# Mutating a minibinder against YneN

The target was the putative thiol:disulfide interchange protein YneN from Algoriphagus machipongonensis.

Target sequence: MLKDKLEDMEGNAFKLSDSEDQKLVVHFWATWCKPCIEELPALEKAELTLEQNNFRVLLVSEETTEEINDFLEKKKIDLESFRYKEALTNLKIYALPTTFVFNEKGEKTFSKTGRINWGSEEEIQEILNLPK

Starting binder sequence: DYFDDDASDLELYKRLFPEKIKQLRRLKPVIEDEDVSEDDKEMAAAMISAFQSYADDDDDDDDEEYARKYLYHSVKLMEALINYVEMELALESQ

Computed backbone of the complex, before any changes:
Amino acid sequence: MLKDKLEDMEGNAFKLSDSEDQKLVVHFWATWCKPCIEELPALEKAELTLEQNNFRVLLVSEETTEEINDFLEKKKIDLESFRYKEALTNLKIYALPTTFVFNEKGEKTFSKTGRINWGSEEEIQEILNLPK
Amino acid sequence: DYFDDDASDLELYKRLFPEKIKQLRRLKPVIEDEDVSEDDKEMAAAMISAFQSYADDDDDDDDEEYARKYLYHSVKLMEALINYVEMELALESQ
Repeated sequence: MLKDKLEDMEGNAFKLSDSEDQKLVVHFWATWCKPCIEELPALEKAELTLEQNNFRVLLVSEETTEEINDFLEKKKIDLESFRYKEALTNLKIYALPTTFVFNEKGEKTFSKTGRINWGSEEEIQEILNLPK
Repeated sequence: DYFDDDASDLELYKRLFPEKIKQLRRLKPVIEDEDVSEDDKEMAAAMISAFQSYADDDDDDDDEEYARKYLYHSVKLMEALINYVEMELALESQ
């Protein structure tokens, strides 16, 4: 479901083979979401640790790819980004930010509505220790 | 375009924002019912917390267009959540 509705910043569909053998941190945000924006620099720093532990971080917004790219370039955030082509409420996402984590089998192992302190070692360890 | 009639829509959403927060709080017994999933409970609590935090920090926002977008989208999301709670979760608690 989620993979069929994602497109990268060039408009290409997200391919399952691009995430093969990786765990995914899917972080839902919007350019109008103040708490989302405030977390982005810390999430970018945490991405280094997550990547070293075989996680891939995906930023996902329902906004246009142009709006997403322009905003992230202005804010100088370098995170892999995607557009969700439908309303986020179709995923039962009514508040932002929202974070899903998927294991290597594509099963959702974590769901958090609201802020995550990406600078907190304890909160990062919670994600790193999720079931395979 | 989210604000076709910008002046009238903005004033409406400024009034609606706190009203939607109150509506969500009044739905707390429905949300906290034992048959409601923990995900739905967390979502509603986080939404209320996030919007209250924004109200406490509004003096830090110098971009009026950004503030208007946040207000509009927040109200629309709260409306969608309220509808979900009233139409789906309340029926399940019967």

Every structure and binding outcome here was predicted, and nothing was measured.

## Trial 1: Positions 43 and 73

Introducing M to S at position 43 and H to I at position 73 sharply decreased the binder's predicted affinity. The starting design remained the reference, the design to beat.

On the binder's second helix, M43 had packed against target Y94 and T113, while H73 on the third helix lay against target W32. The variant had no reliable bound arrangement. Serine's shorter reach or the loss of the histidine ring could be responsible.

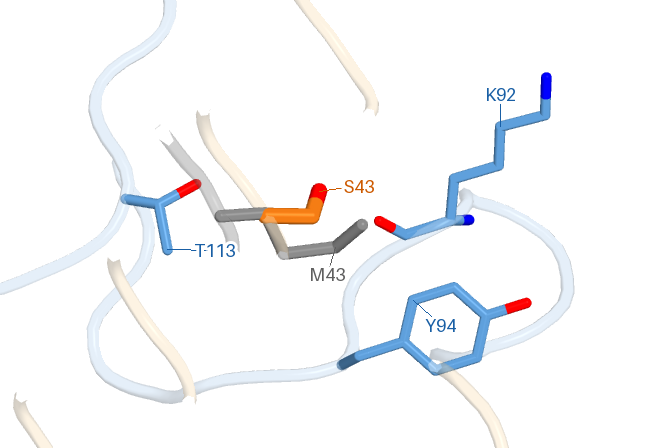
M to S at position 43, overlaid on the earlier pose near target K92, Y94 and T113, with the old side chain gray, the new one orange and target residues blue. These views use one predicted model apiece and draw its polar contacts as dashes; only those that persist from model to model count as bonds in the text.

## Trial 2: Positions 43 and 81

With M to Y at position 43 and L to M at position 81, binding was predicted to be poorer, and neither mutation was kept.

Binder M43 and L81 had both rested on target Y94, from different helices. A rigid tyrosine may fit there less easily than a flexible methionine, or leucine's shape may matter, but the variant's placement was too uncertain to tell.

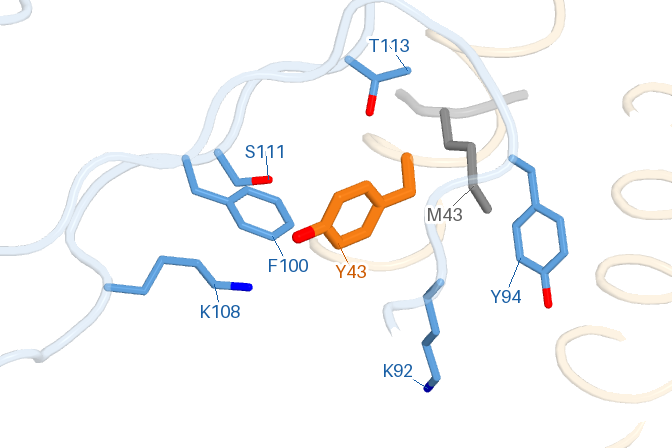
M to Y at position 43, overlaid on the earlier pose near target K92, Y94 and T113.

## Trial 3: Positions 70, 80 and 84

For the variant with Y to H at position 70, A to G at position 80 and Y to L at position 84, predicted affinity fell far below that of the reference.

Binder Y70 had contacted target W32, A80 and Y84 had contacted target Y94, and Y84 had hydrogen-bonded to target K92. No dependable complex emerged. Leucine's side chain cannot make that bond, and glycine tends to destabilize helices, so several causes are plausible.

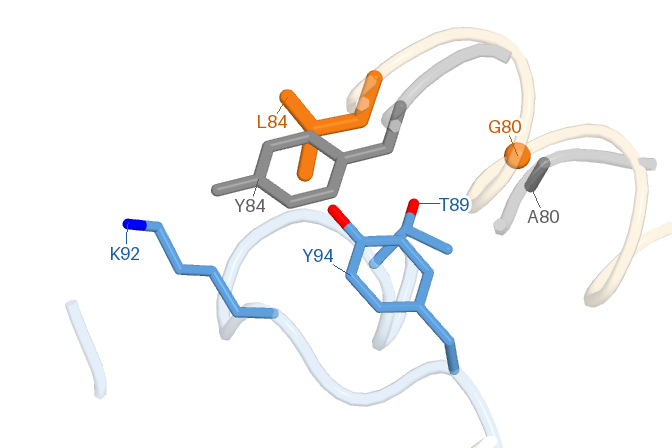
Y to L at position 84 and A to G at position 80, with target T89, K92 and Y94.

## Trial 4: Positions 43 and 70

Combining M to H at position 43 with Y to F at position 70 put the design ahead in predicted binding, and it became the reference.

Binder H43 traded methionine's packing on target Y94 and T113 for contact with target K92, including a hydrogen bond to its backbone. F70, lacking tyrosine's hydroxyl, lay against target C33, K34 and P35 as well as W32. Elsewhere, binder F51 met target Y94 and binder Y54 bonded to the target's L96 backbone, while binder A46 left T113 and Y84 lost its bond to K92. The interface seems to have resettled, and neither mutation can be credited alone.

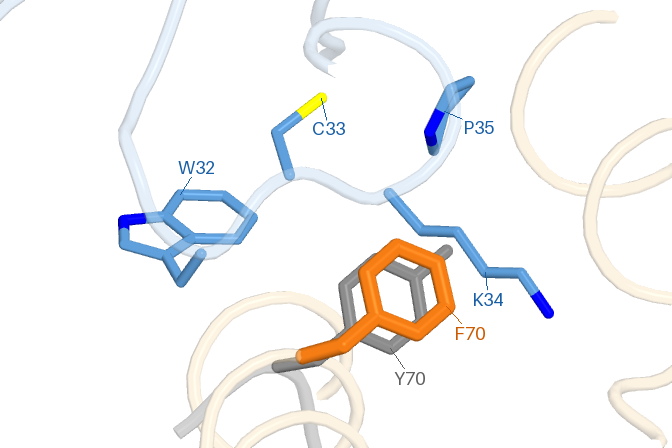
Y to F at position 70, with target W32, C33, K34 and P35.

## Trial 5: Position 47

With M to N at position 47, the modelled association improved, and this variant took over as the reference.

On the second helix, M47 had packed against target Y94, A95 and T113. Asparagine stayed against Y94 and T113 and added hydrogen bonds to the backbone of Y94 and A95. Its amide can both donate and accept such bonds, which probably suits the accessible backbone of this target loop.

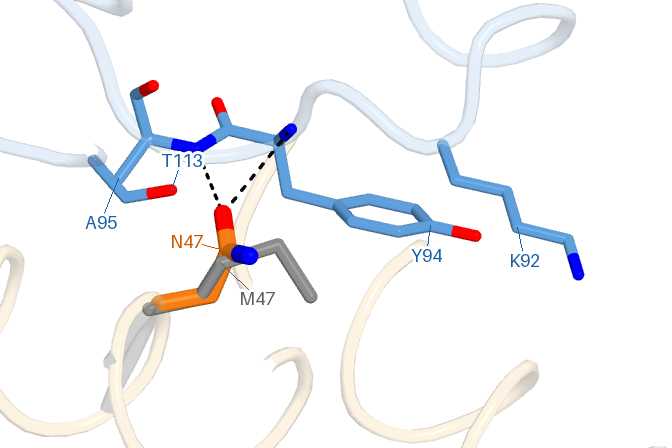
M to N at position 47, with target K92, Y94, A95 and T113.

## Trial 6: Position 54

Introducing Y to D at position 54 decreased predicted affinity, so the tyrosine stayed.

Binder Y54 had covered target P35 and L96 and hydrogen-bonded to the L96 backbone. Aspartate hardly reached either, and binder F70 lost contact with target W32. A short, charged side chain is probably a poor partner for this nonpolar patch.

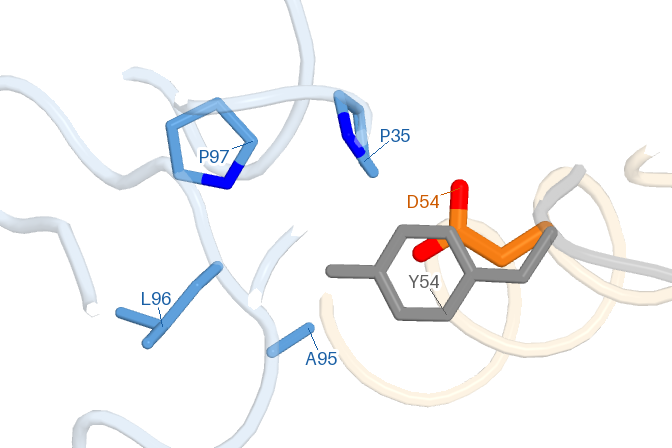
Y to D at position 54, with target P35, A95, L96 and P97.

## Trial 7: Positions 53 and 54

With S to Q at position 53 and Y to V at position 54, binding was expected to be comparable, and the reference stood.

Binder position 53 had no consistent target contact in either form. V54 only grazed target P35 and gave up the bond to target L96. That bond therefore looked dispensable here, suggesting that aspartate's charge had contributed to the previous result.

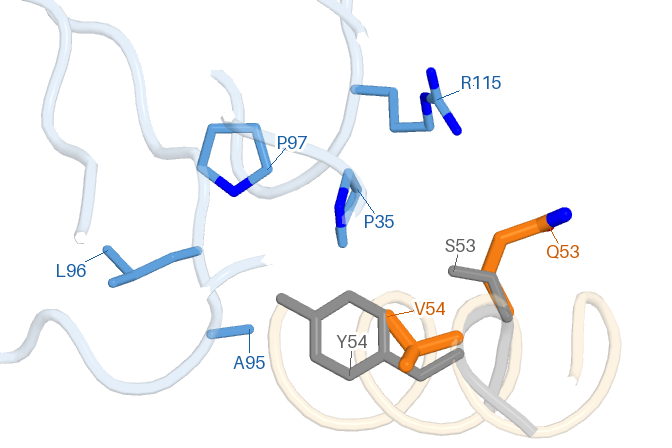
Y to V at position 54 and S to Q at position 53, with target P35, L96 and R115.

## Trial 8: Positions 43 and 60

For the variant with H to Q at position 43 and D to K at position 60, computed affinity stayed level, and neither mutation was adopted.

Glutamine preserved histidine's packing and backbone bond at target K92 and also bonded to the target's L91 backbone. In a binder loop, reversing the charge at position 60 removed a salt bridge to target K34. Either that bridge mattered little or the mutations offset each other.

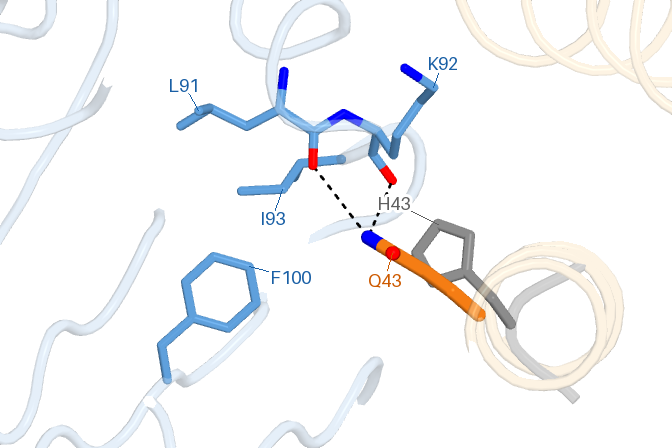
H to Q at position 43, with target L91, K92, I93 and F100.

## Trial 9: Position 51

The mutation F to H at position 51 came out level with the reference in predicted binding and was not carried forward.

Binder F51 had packed against target Y94 and A95. Histidine kept the A95 contact but exchanged packing on Y94 for a bond to its backbone, while binder Y66 slipped off target I37. The polar gain may have balanced the lost packing.

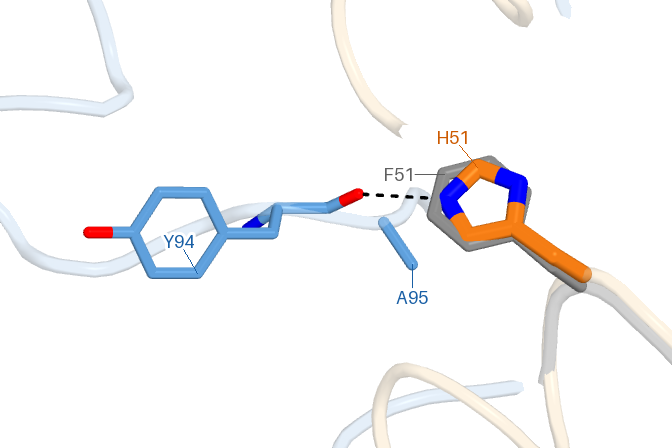
F to H at position 51, with target Y94 and A95.

## Trial 10: Position 77

With L to I at position 77, the modelled association deteriorated, and leucine was retained.

On the third helix, L77 had contacted target W32. Isoleucine touched both W32 and target Y94, but binder N47 lost target T113, binder F70 lost W32, and binder D57 lost its salt bridge to target R115. Branching closer to the backbone may have nudged the binder out of alignment.

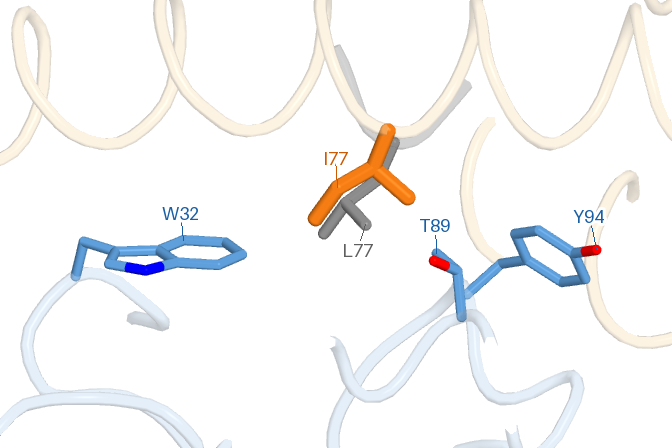
L to I at position 77, with target W32, T89 and Y94.

## Trial 11: Position 47

Introducing N to H at position 47 left predicted affinity essentially unchanged, and the reference kept asparagine.

Histidine still bonded to the backbone of target Y94, and it packed against target A95 instead of bonding to it. Binder D62 also gained a salt bridge to target K34. A compact polar ring could apparently stand in for the amide.

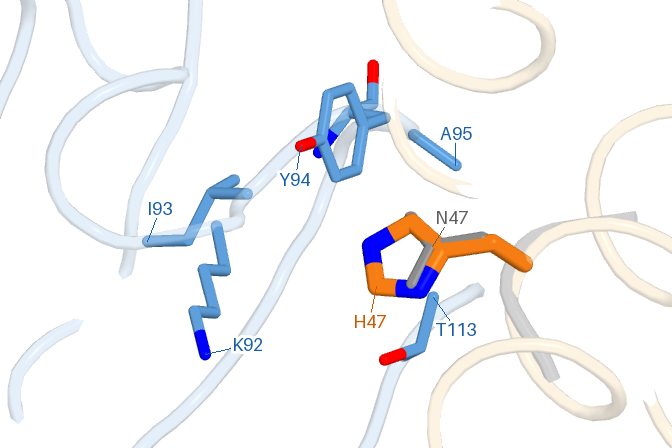
N to H at position 47, with target Y94, A95 and T113.

## Trial 12: Positions 47, 50 and 73

With N to Y at position 47, A to D at position 50 and H to L at position 73, binding was predicted to be far poorer, and all were discarded.

Binder N47 had bonded to the target's Y94 and A95 backbone, A50 had brushed target A95, T113 and G114, and H73 had met target W32. The variant could not be placed reliably. Crowding by tyrosine, burial of aspartate's charge and loss of histidine's polarity are all possible reasons.

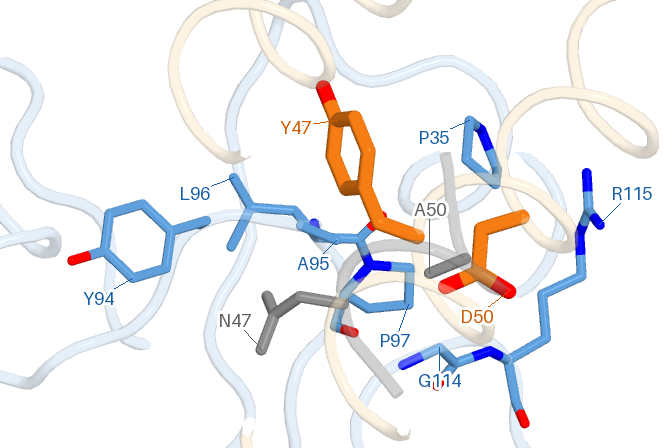
N to Y at position 47 and A to D at position 50, overlaid on the earlier pose near target Y94, A95 and G114.

## Trial 13: Position 77

For the variant with L to V at position 77, predicted affinity fell steeply relative to the reference.

Valine contacted target Y94 instead of W32. Binder Y66 also lost W32 and its bond to the target's K34 backbone, and binder N47 lost target T113. Like isoleucine, valine branches near the backbone, but it is shorter too, which may explain the larger penalty.

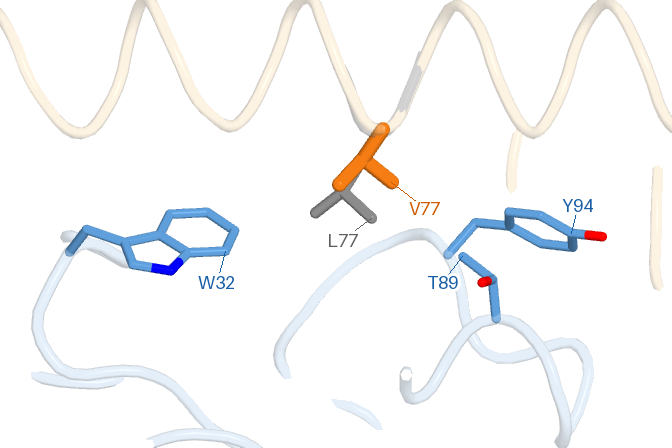
L to V at position 77, with target W32, T89 and Y94.

## Trial 14: Position 66

The mutation Y to L at position 66 came out far behind in predicted binding, leaving the reference unchanged.

Binder Y66 had lain against target W32, K34 and I37 and hydrogen-bonded to the K34 backbone. With leucine, no trustworthy binding mode appeared. In this sequence, the smaller side chain may have been unable to replace what tyrosine supplied.

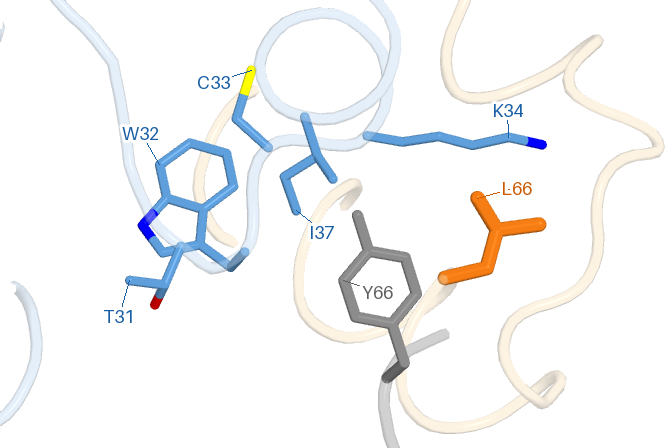
Y to L at position 66, overlaid on the earlier pose near target W32, K34 and I37.

## Trial 15: Positions 66 and 70

With Y to F at position 66 and F to M at position 70, the modelled association held, and the reference stayed in place.

F66 lost the backbone bond to target K34 but kept tyrosine's packing on target W32, K34 and I37. M70 touched K34 without phenylalanine's contact with W32. Beside the previous trial, this suggested that the ring at position 66 mattered more than the hydroxyl in this setting.

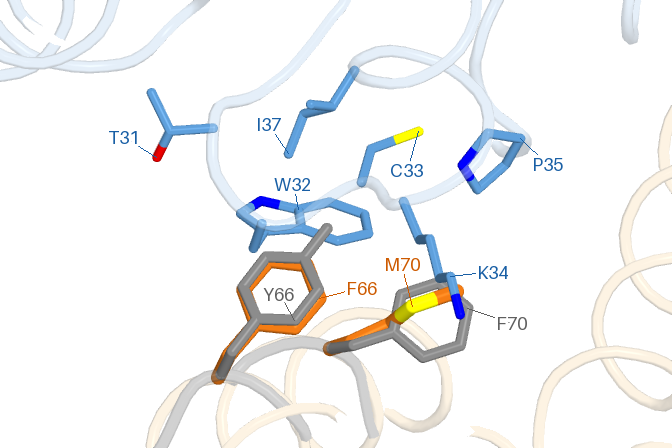
Y to F at position 66 and F to M at position 70, with target W32, K34, P35 and I37.

## Trial 16: Positions 80 and 81

Introducing A to S at position 80 and L to N at position 81 greatly decreased predicted affinity, and both were dropped.

Binder A80 and L81 had offered target Y94 a nonpolar surface. Polar replacements cost more to pull out of water and probably made a poorer seat for that ring, though the complex was too uncertain to show their contacts.

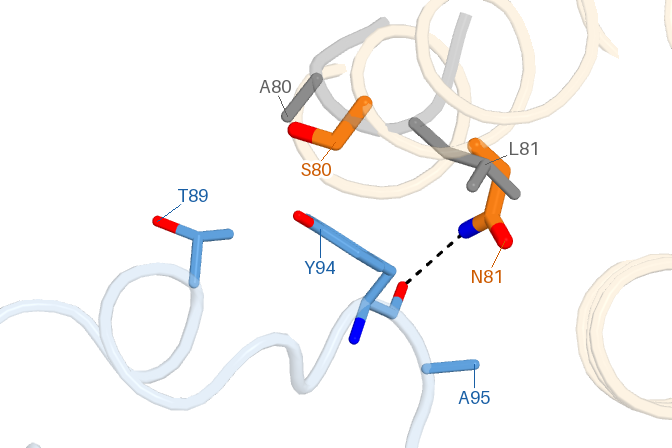
A to S at position 80 and L to N at position 81, with target T89, Y94 and A95.

## Trial 17: Positions 51 and 73

With F to Y at position 51 and H to F at position 73, binding was expected to be poorer than for the reference.

Y51 kept the packing on target Y94 and A95 and added a bond to the Y94 backbone, while F73 still met target W32. However, binder N47 lost target T113, and binder D57 lost its salt bridge to target R115. The larger side chains may have disturbed the fit elsewhere.

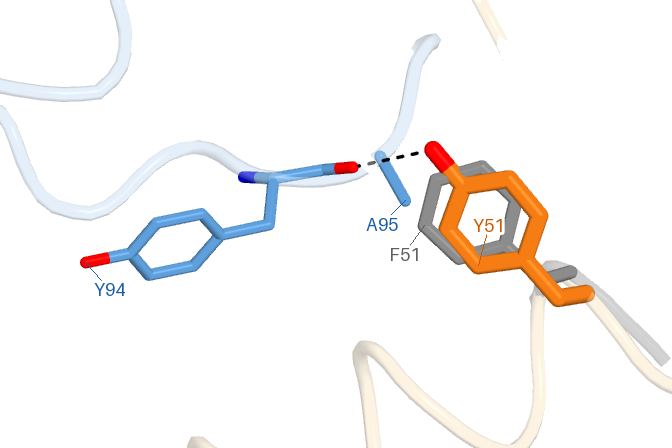
F to Y at position 51, with target Y94 and A95.

## Trial 18: Positions 47 and 81

For the variant with N to Y at position 47 and L to I at position 81, computed affinity fell far short of the reference.

Both original binder residues had contacted target Y94, and no clear binding arrangement remained. Tyrosine at position 47 had also featured in trial 12, hinting that it is too bulky there, but it was never tried alone.

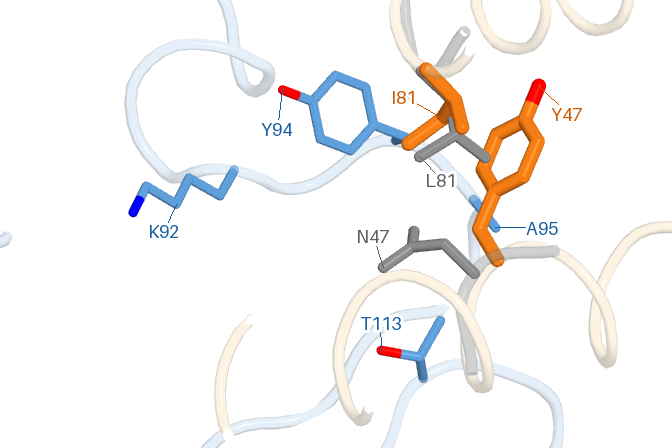
N to Y at position 47 and L to I at position 81, overlaid on the earlier pose near target Y94, A95 and T113.

## Trial 19: Positions 60, 66 and 73

Together, D to G at position 60, Y to L at position 66 and H to N at position 73 came out ahead in predicted binding and formed the new reference.

G60 gave up the salt bridge to target K34. L66 packed against target W32, K34 and I37 without tyrosine's backbone bond, and N73 maintained contact with W32. Since L66 alone had fared very badly, one or both companions apparently changed its effect. A more flexible loop or a smaller residue beside W32 might have let leucine settle, but the contacts alone do not explain the gain.

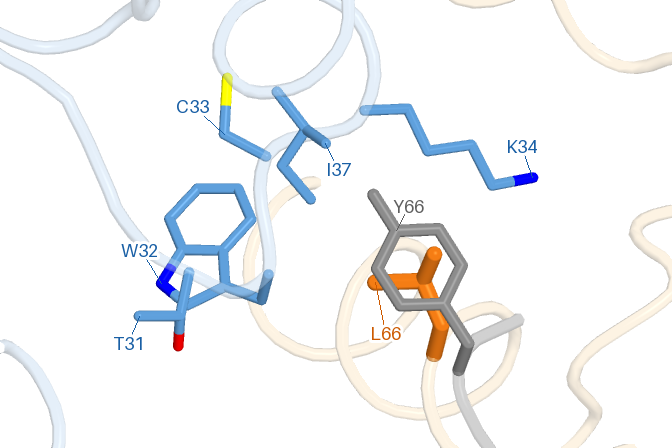
Y to L at position 66, with target W32, K34 and I37.

## The final design

The trial 19 variant was the best overall, with far better predicted binding than the start. It carried H43 and F70 from trial 4, N47 from trial 5, and G60, L66 and N73 from trial 19.

Final binder sequence: DYFDDDASDLELYKRLFPEKIKQLRRLKPVIEDEDVSEDDKEHAAANISAFQSYADDDDGDDDEELARKFLYNSVKLMEALINYVEMELALESQ

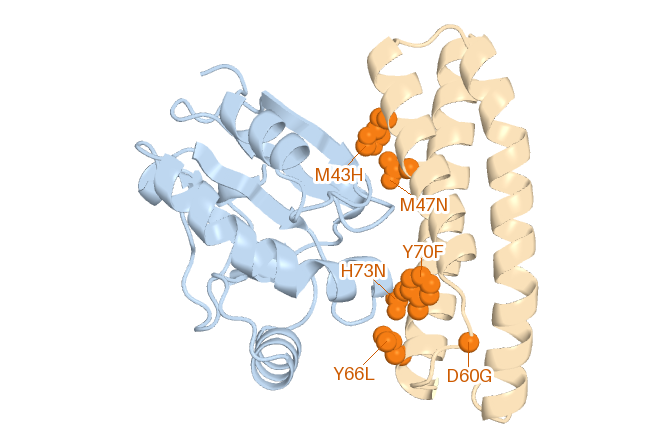
The final complex, with the target pale blue, the binder pale orange and side chains that differ from the start as orange spheres.

## What YneN wants from a binder

Along the target loop from K92 to L96, the predictions favored backbone hydrogen bonds alongside nonpolar packing. Histidine or glutamine suited binder position 43, and asparagine or histidine suited position 47. Binder F51, A80, L81 and Y84 surrounded target Y94, with histidine also tolerated at position 51. Position 54, beside target P35, accepted tyrosine or, in a paired mutation, valine.

Around target W32, the predictions favored leucine at binder position 77, phenylalanine or methionine at 70, and polar histidine or asparagine at 73. Position 66 called for hydrophobic packing from an aromatic ring, or from leucine when accompanied by G60 and N73. Binder D57 and D61 supplied salt bridges to target R115 and K34, although D57 also sat near the like charge of target E38.

The predictions disfavored aspartate at binder position 54, isoleucine or valine at 77, and leucine at 66 on its own. Tyrosine at 47, polar residues at 80 and 81, and hydrophobic replacements at 73 also looked worth avoiding, though that evidence came only from combined mutations.